Editing a helical minibinder against a Halothiobacillus DUF4332 protein

The target was a DUF4332 domain-containing protein from Halothiobacillus, or possibly one domain of it. Its binding site spanned helices and loops, with an acidic patch between a basic stretch and a small nonpolar surface.

Target sequence: MATAVTDLRGMTDALLTECKVQNIRDVDQLTEALASPAARKQWADKAGMPTQEILTLANRADLSRINGVGGAFSDLLEAAGVDTVKELAHRRADNLHQKMLEVNAEKKLTMREPTPAQVEDWIAQAKTLGGKISY

The starting design was a 65-residue minibinder that faced this site with two helices: MSIIERLFDRIEDIFDRLIDLVRRRRERVERGSEEYLELYKLELEIRMARDELYEVREAWEEANQ

Computed backbone of the complex, before any changes:
Amino acid sequence: MATAVTDLRGMTDALLTECKVQNIRDVDQLTEALASPAARKQWADKAGMPTQEILTLANRADLSRINGVGGAFSDLLEAAGVDTVKELAHRRADNLHQKMLEVNAEKKLTMREPTPAQVEDWIAQAKTLGGKISY
Amino acid sequence: MSIIERLFDRIEDIFDRLIDLVRRRRERVERGSEEYLELYKLELEIRMARDELYEVREAWEEANQ
Repeated sequence: MATAVTDLRGMTDALLTECKVQNIRDVDQLTEALASPAARKQWADKAGMPTQEILTLANRADLSRINGVGGAFSDLLEAAGVDTVKELAHRRADNLHQKMLEVNAEKKLTMREPTPAQVEDWIAQAKTLGGKISY
Repeated sequence: MSIIERLFDRIEDIFDRLIDLVRRRRERVERGSEEYLELYKLELEIRMARDELYEVREAWEEANQ
């Protein structure tokens, strides 16, 4: 079952109002709605928010499509330079796992680090799901 | 691993490091400042270029199956 937009970290009342208007309830629907720069600009204008904040939220919705990625792991992926499912799908598992360990040692974003097997699984899921966000 | 595959790996790693460099500098400036927005745009341009590299690599892999 897809994550509800109300559960998305950084969701604002302004954006939730627009989600209700558009009948958008989960991260799959939100990712699709915010996939293009033009769509994000329209939402930013209506919400009175900077476009970069809309993109940050769109990227979080996109990553939330990966089972096992949420909360601290999503933050760790962002800090490791992975913002989207498309980007995740192209990362080499050993390289990404190493980068996530390095970043967590520096920033202490999680108490329990991901295993190599988890990172491999996330990348496999990302290749199956495919990217949706365009910049 | 072919020479071309190794080159793609290295180029992608360079993009990853460039993105990290810009993001770290952006995190040290005030949100909403002009400098912050400039660094945000620069980071986005580098990410767009890396996305194009991913497309080129996918096309190459398809052709060399």

All structures and effects on binding were computed, so they are presumably sensible estimates, but none was measured. Each round made an edit to the reference, the best design up to that point, and only improvements were carried forward.

Round 1 tried Y54E in the binder's second helix, where Tyr54 lay against target Glu87 and His90. Predicted binding was greatly reduced. The variant could not be placed reliably, perhaps because Glu87 repelled the new carboxylate.

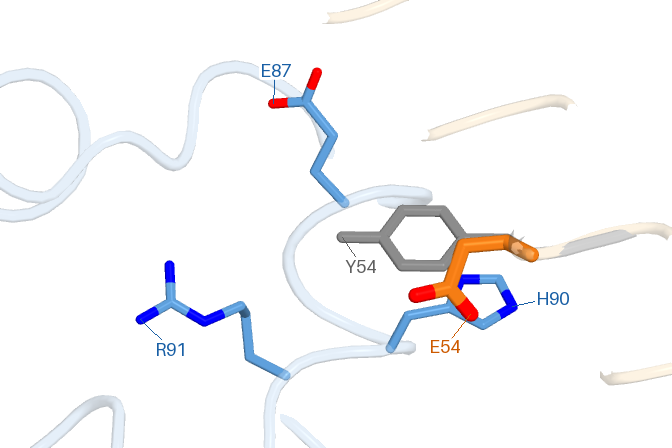
Y54E laid onto the reference pose, with the old side chain gray, the new one orange, and target Glu87, His90 and Arg91 blue. Dashes in these pictures mark polar contacts in a single prediction; a bond that most other predictions lack is treated as absent in the text.

Round 2 made R47Y in the same helix. Arg47 formed salt bridges with target Asp83 and Glu87, hydrogen-bonded to the Gly81 backbone and rested against Tyr135. Predicted affinity decreased sharply. No dependable binding geometry emerged, probably because a neutral ring could not pair with the acids.

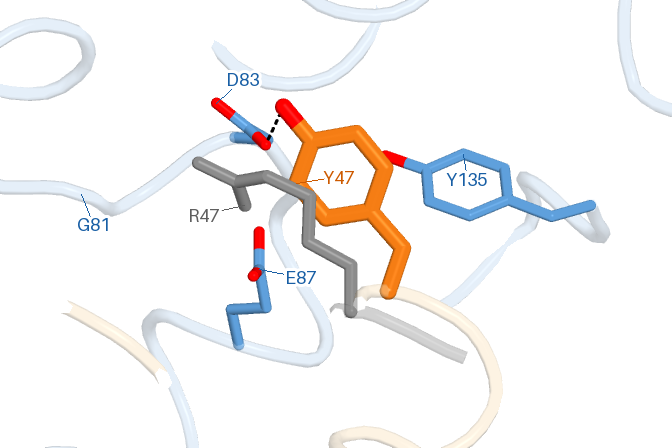
R47Y with target Gly81, Asp83, Glu87 and Tyr135.

In round 3, D51P replaced a second-helix aspartate that sat near the like-charged target Glu87. The edit was computed to be highly unfavorable, and the binder's placement became uncertain. Proline lacks the backbone NH that a helix needs, and the resulting distortion likely outweighed any relief of repulsion.

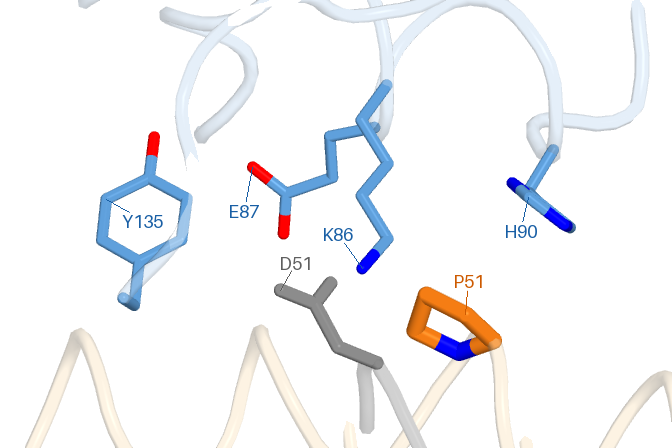
D51P with target Lys86, Glu87, His90 and Tyr135.

Round 4 tested R50H. The binder's Arg50 reached from the second helix to target Glu87 and the Gly81 backbone, though it also lay near the positive Arg91. Predicted affinity was lower. The complex was poorly defined, and a shorter, mostly neutral histidine presumably suited the acidic patch less well.

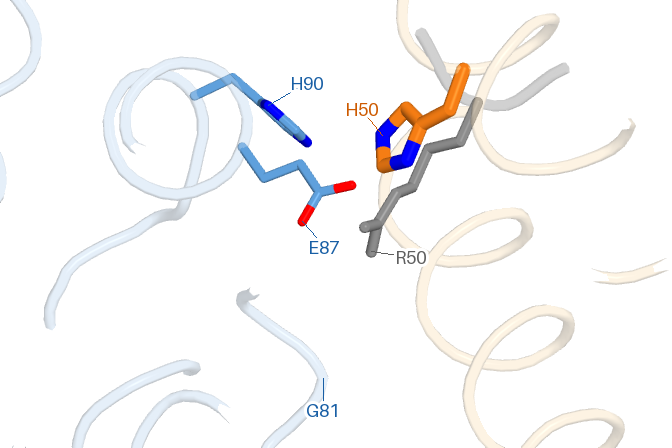
R50H with target Gly81, Glu87 and His90.

Round 5 made Y40V early in the second helix, where Tyr40 leaned on target Gln52. Predicted binding was reduced. Valine still touched Gln52, so the cost may have come from its smaller surface or weaker helix propensity.

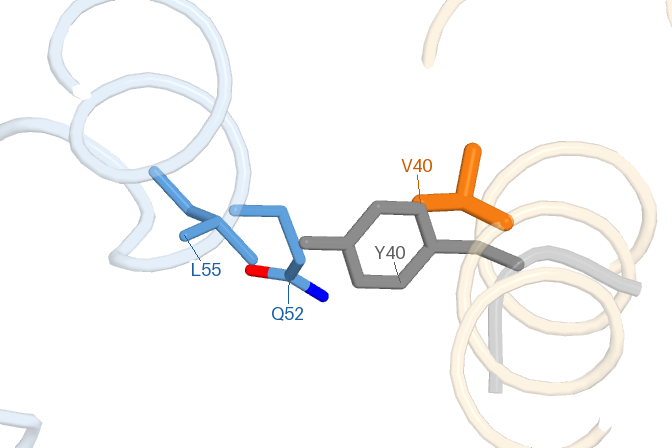
Y40V with target Gln52 and Leu55.

In round 6, R47E reversed the charge of the binder arginine that bridged target Asp83 and Glu87. Predicted affinity was far lower. No convincing arrangement was found, consistent with repulsion between the glutamate and both acids.

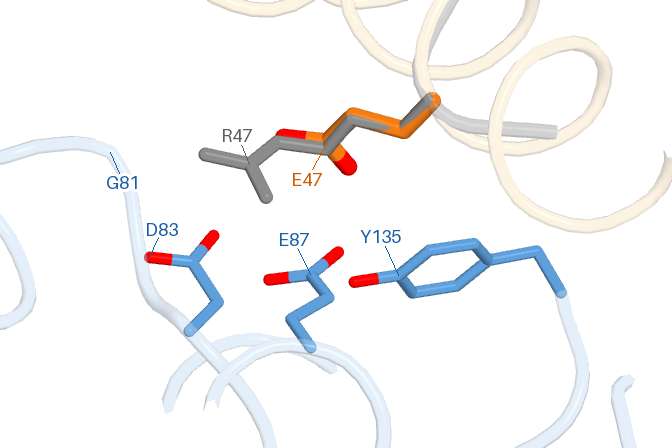
R47E laid onto the reference pose, with target Gly81, Asp83, Glu87 and Tyr135.

Round 7 tried Y40F, removing the hydroxyl from the binder ring beside target Gln52. Predicted binding was improved, and this design became the reference. Phe40 kept the Gln52 contact and also met target Leu55. Given the valine result, a large, fully nonpolar side chain seemed to fit this surface best.

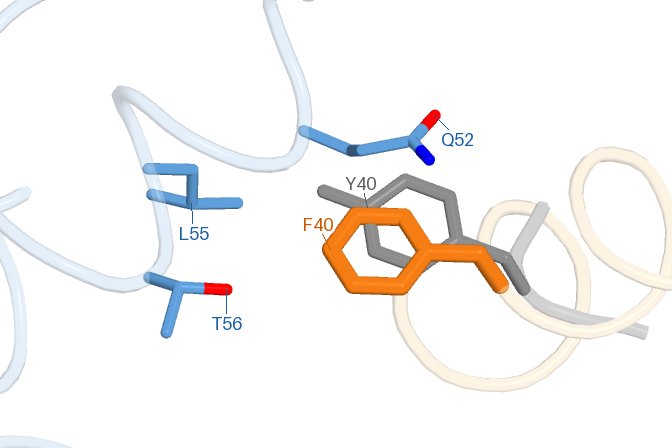
Y40F with target Gln52, Leu55 and Thr56.

Round 8 applied R50H to the new reference, in which Arg50 still engaged target Gly81 and Glu87. Predicted affinity decreased. His50 had no lasting partner, probably for lack of reach and charge, and binder Glu58 lost its hydrogen bond to target His90.

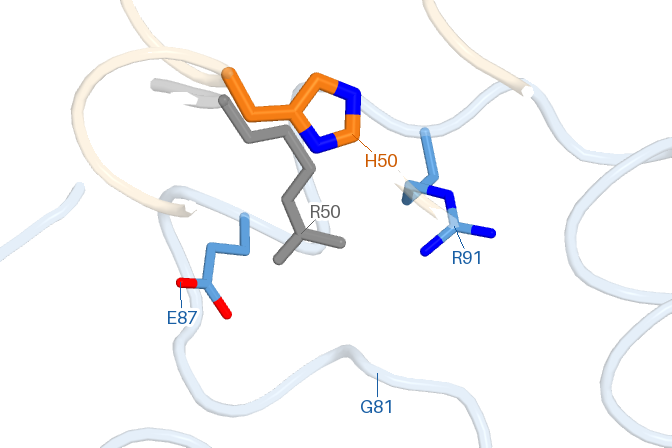
R50H with target Gly81, Glu87 and Arg91.

In round 9, R47N put a small amide in place of the arginine spanning target Gly81, Asp83, Glu87 and Tyr135. This was computed to be strongly unfavorable. The binding mode was unresolved, suggesting that hydrogen-bonding ability without length or charge was insufficient.

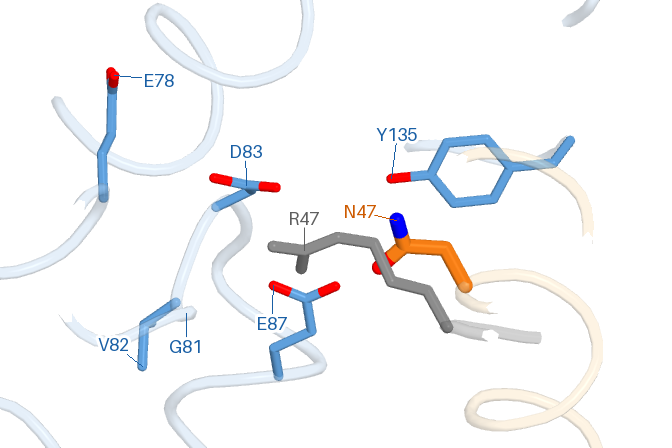
R47N with target Glu78, Gly81, Val82, Asp83, Glu87 and Tyr135.

Round 10 tested R47W at the same arginine, which also pressed against target Asp83 and Tyr135. Predicted binding was severely reduced. The variant had no trustworthy placement, so bulk apparently could not substitute for the salt bridges.

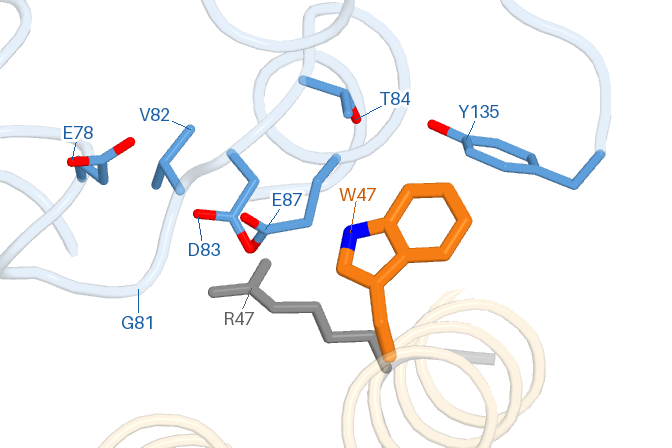
R47W with target Glu78, Gly81, Val82, Asp83, Thr84, Glu87 and Tyr135.

Round 11 made D51Y. In this reference, binder Asp51 formed a salt bridge with target Lys86 while remaining near Glu87. Predicted affinity was lower. Tyr51 hydrogen-bonded to target Thr84 and touched Lys86, Glu87 and Tyr135, but those contacts may not have repaid the lost charge pair.

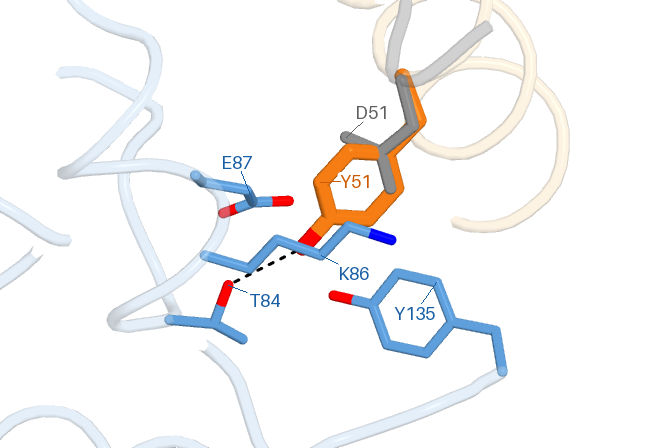
D51Y with target Thr84, Lys86, Glu87 and Tyr135.

In round 12, M48W enlarged a second-helix residue that rested on target Tyr135. The edit was computed to be unfavorable. Trp48 kept that partner and binder Asp51 also reached it, but binder Asp16 lost its salt bridge to target Arg91. The larger ring may have shifted the binder.

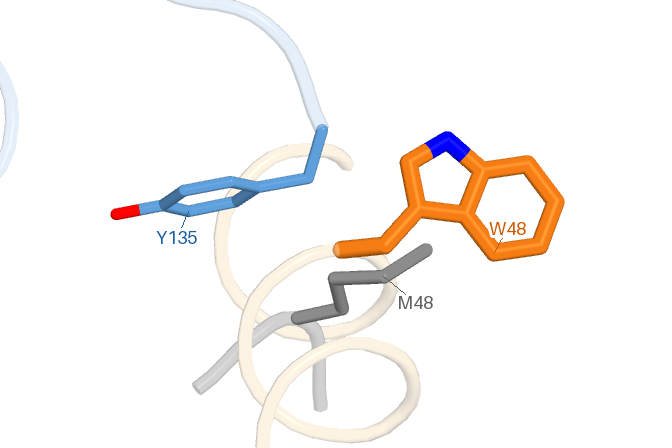
M48W with target Tyr135.

Round 13 tried R23E in the first helix, where Arg23 paired with target Asp83 and hydrogen-bonded to the Glu78 backbone. Predicted affinity decreased greatly. Glu23 faced Asp83 with the same charge, and the repulsion seemed to unsettle other positions: binder Asp9, Leu44 and Arg47 lost their links to target Arg92, Leu55 and Gly81, respectively.

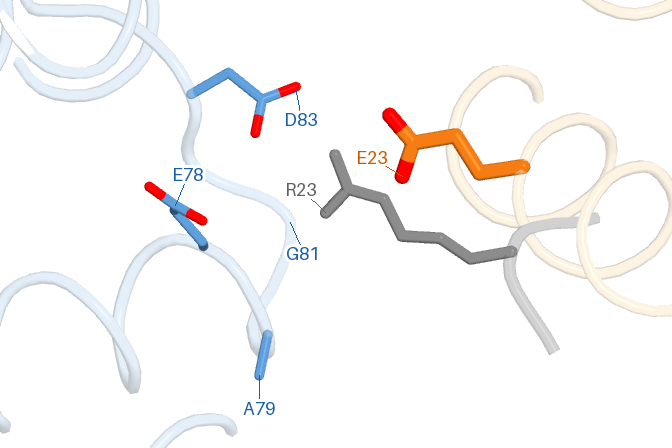
R23E with target Glu78, Ala79, Gly81 and Asp83.

Round 14 made E43Y, replacing a second-helix glutamate close to the negative target Asp83. Predicted binding was much reduced. Tyr43 hydrogen-bonded to Asp83, while binder Phe40 came away from target Leu55. Its bulk may have disturbed that packing, although the contacts did not fully explain so large a loss.

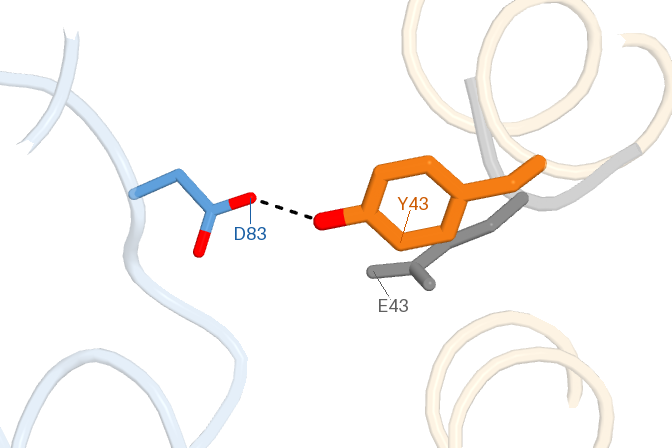
E43Y with target Asp83.

In round 15, Y54K put a positive charge where the binder's tyrosine lay on target His90. Predicted affinity was far lower. The complex could not be modelled with confidence, possibly because lysine was unwelcome near target Arg91.

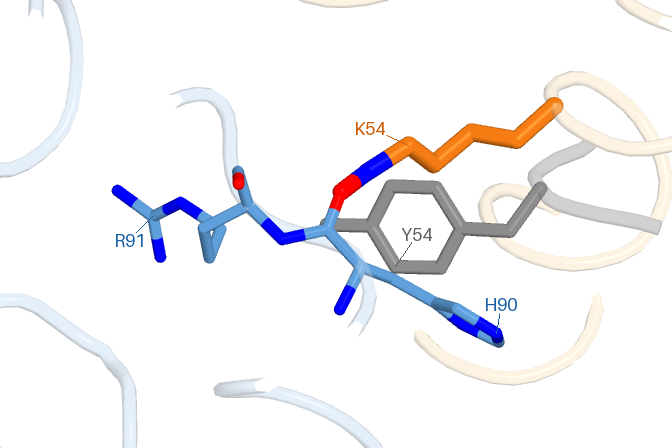
Y54K with target His90 and Arg91.

Round 16 tested Y54G, removing the side chain that lay on target His90. Predicted affinity increased, and the edit joined Y40F in the reference. Gly54 only grazed His90. Binder Asp9 and Asp51 settled against target Arg92 and Lys86, respectively, while binder Arg50 lost its bonds to Gly81 and Glu87. Removing the ring may have let the helices reseat, which suggests that glutamate and lysine had been penalized for the charged side chains they added.

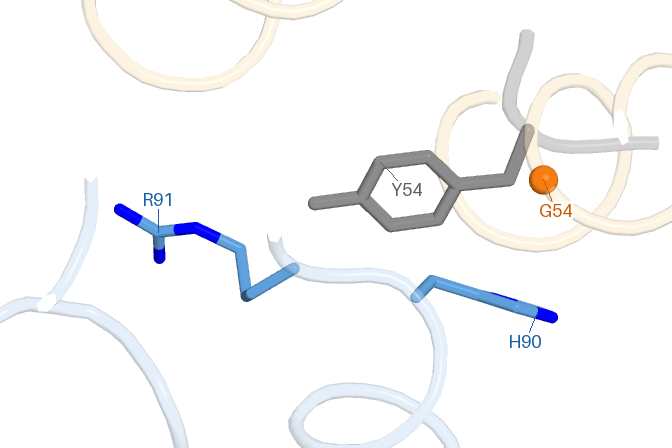
Y54G with target His90 and Arg91.

Round 17 made D9N in the first helix, where Asp9 touched target Arg92 and formed a salt bridge with it. The edit was computed to be favorable and was carried forward. Asn9 stayed against Arg92 and made hydrogen bonds to it, including one involving backbone. An amide can both donate and accept such bonds, which may have mattered more here than charge.

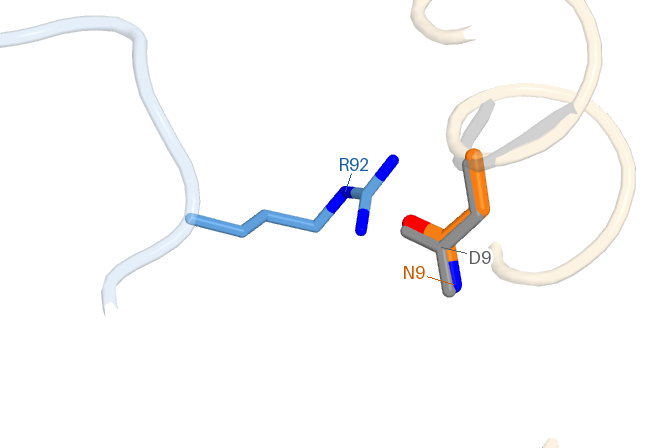
D9N with target Arg92.

In round 18, E27D shortened a first-helix glutamate paired with target Lys107. Predicted binding was essentially unchanged, and the reference kept Glu27. Asp27 made no persistent contact, so this salt bridge probably contributed little.

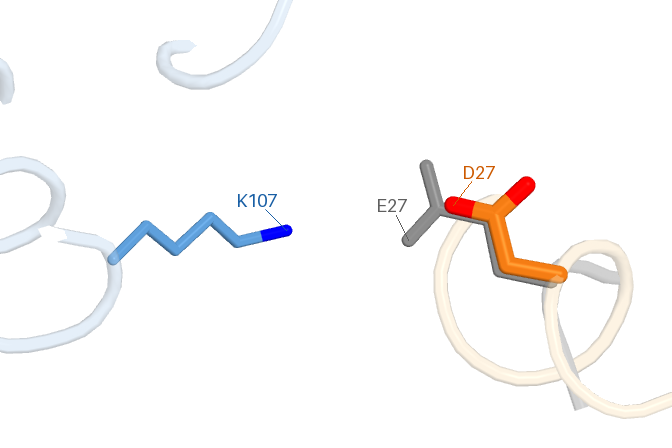
E27D with target Lys107.

Round 19 applied R47N to the updated reference, where Arg47 still contacted target Gly81, Asp83, Glu87 and Tyr135. Predicted affinity decreased steeply. Placement was again unreliable, implying that the gains elsewhere had not relieved the dependence on this arginine.

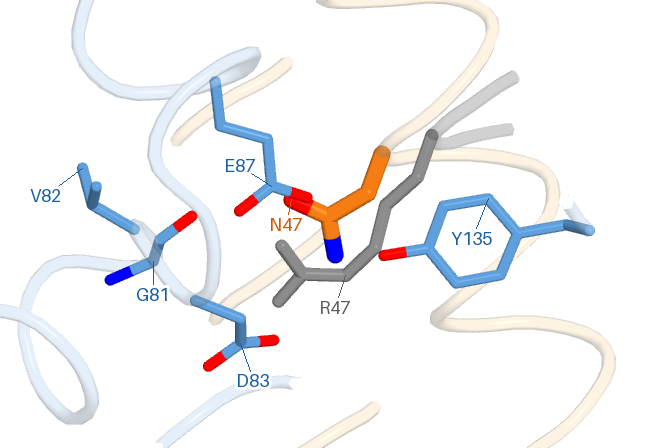
R47N with target Gly81, Val82, Asp83, Glu87 and Tyr135.

The best design combined Y40F, Y54G and D9N. Its predicted binding was greatly improved over the start, and its interface was modelled with confidence.

Final sequence: MSIIERLFNRIEDIFDRLIDLVRRRRERVERGSEEYLELFKLELEIRMARDELGEVREAWEEANQ

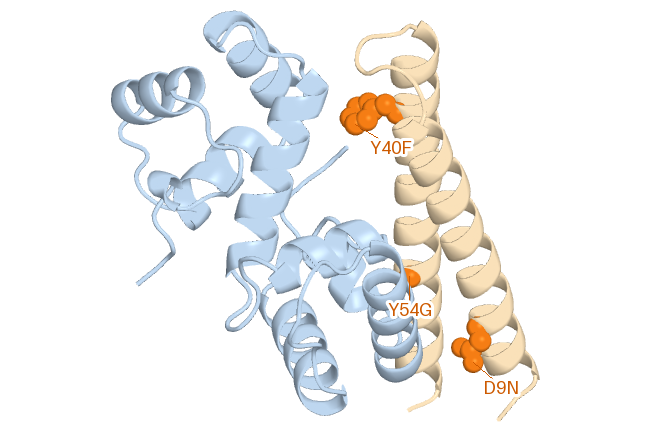
The final complex, with the target pale blue, the binder pale orange and the side chains changed from the start as orange spheres.

Above all, the predictions favored arginine at binder position 47, facing target Asp83 and Glu87. Aromatic, amide and acidic replacements all carried large penalties. Arginine was also preferred to glutamate at position 23 and to histidine at 50, although in the final model Arg23 contacted target Ala79 and neither arginine kept its original salt bridge.

On one side of that acidic patch, the predictions favored a nonpolar ring at binder position 40, with Leu44 and Met48 extending the cover over target Leu55 and Tyr135. On the other side, they favored glycine at 54 and a neutral amide at 9, while binder Glu12, Asp13, Asp16 and Asp20 met the basic stretch of target Arg91, Arg92 and Lys99. They disfavored either charge at 54, proline at 51 within the helix, and bulky aromatics at 43, 48 and 51, even where these added contacts or removed an apparent repulsion.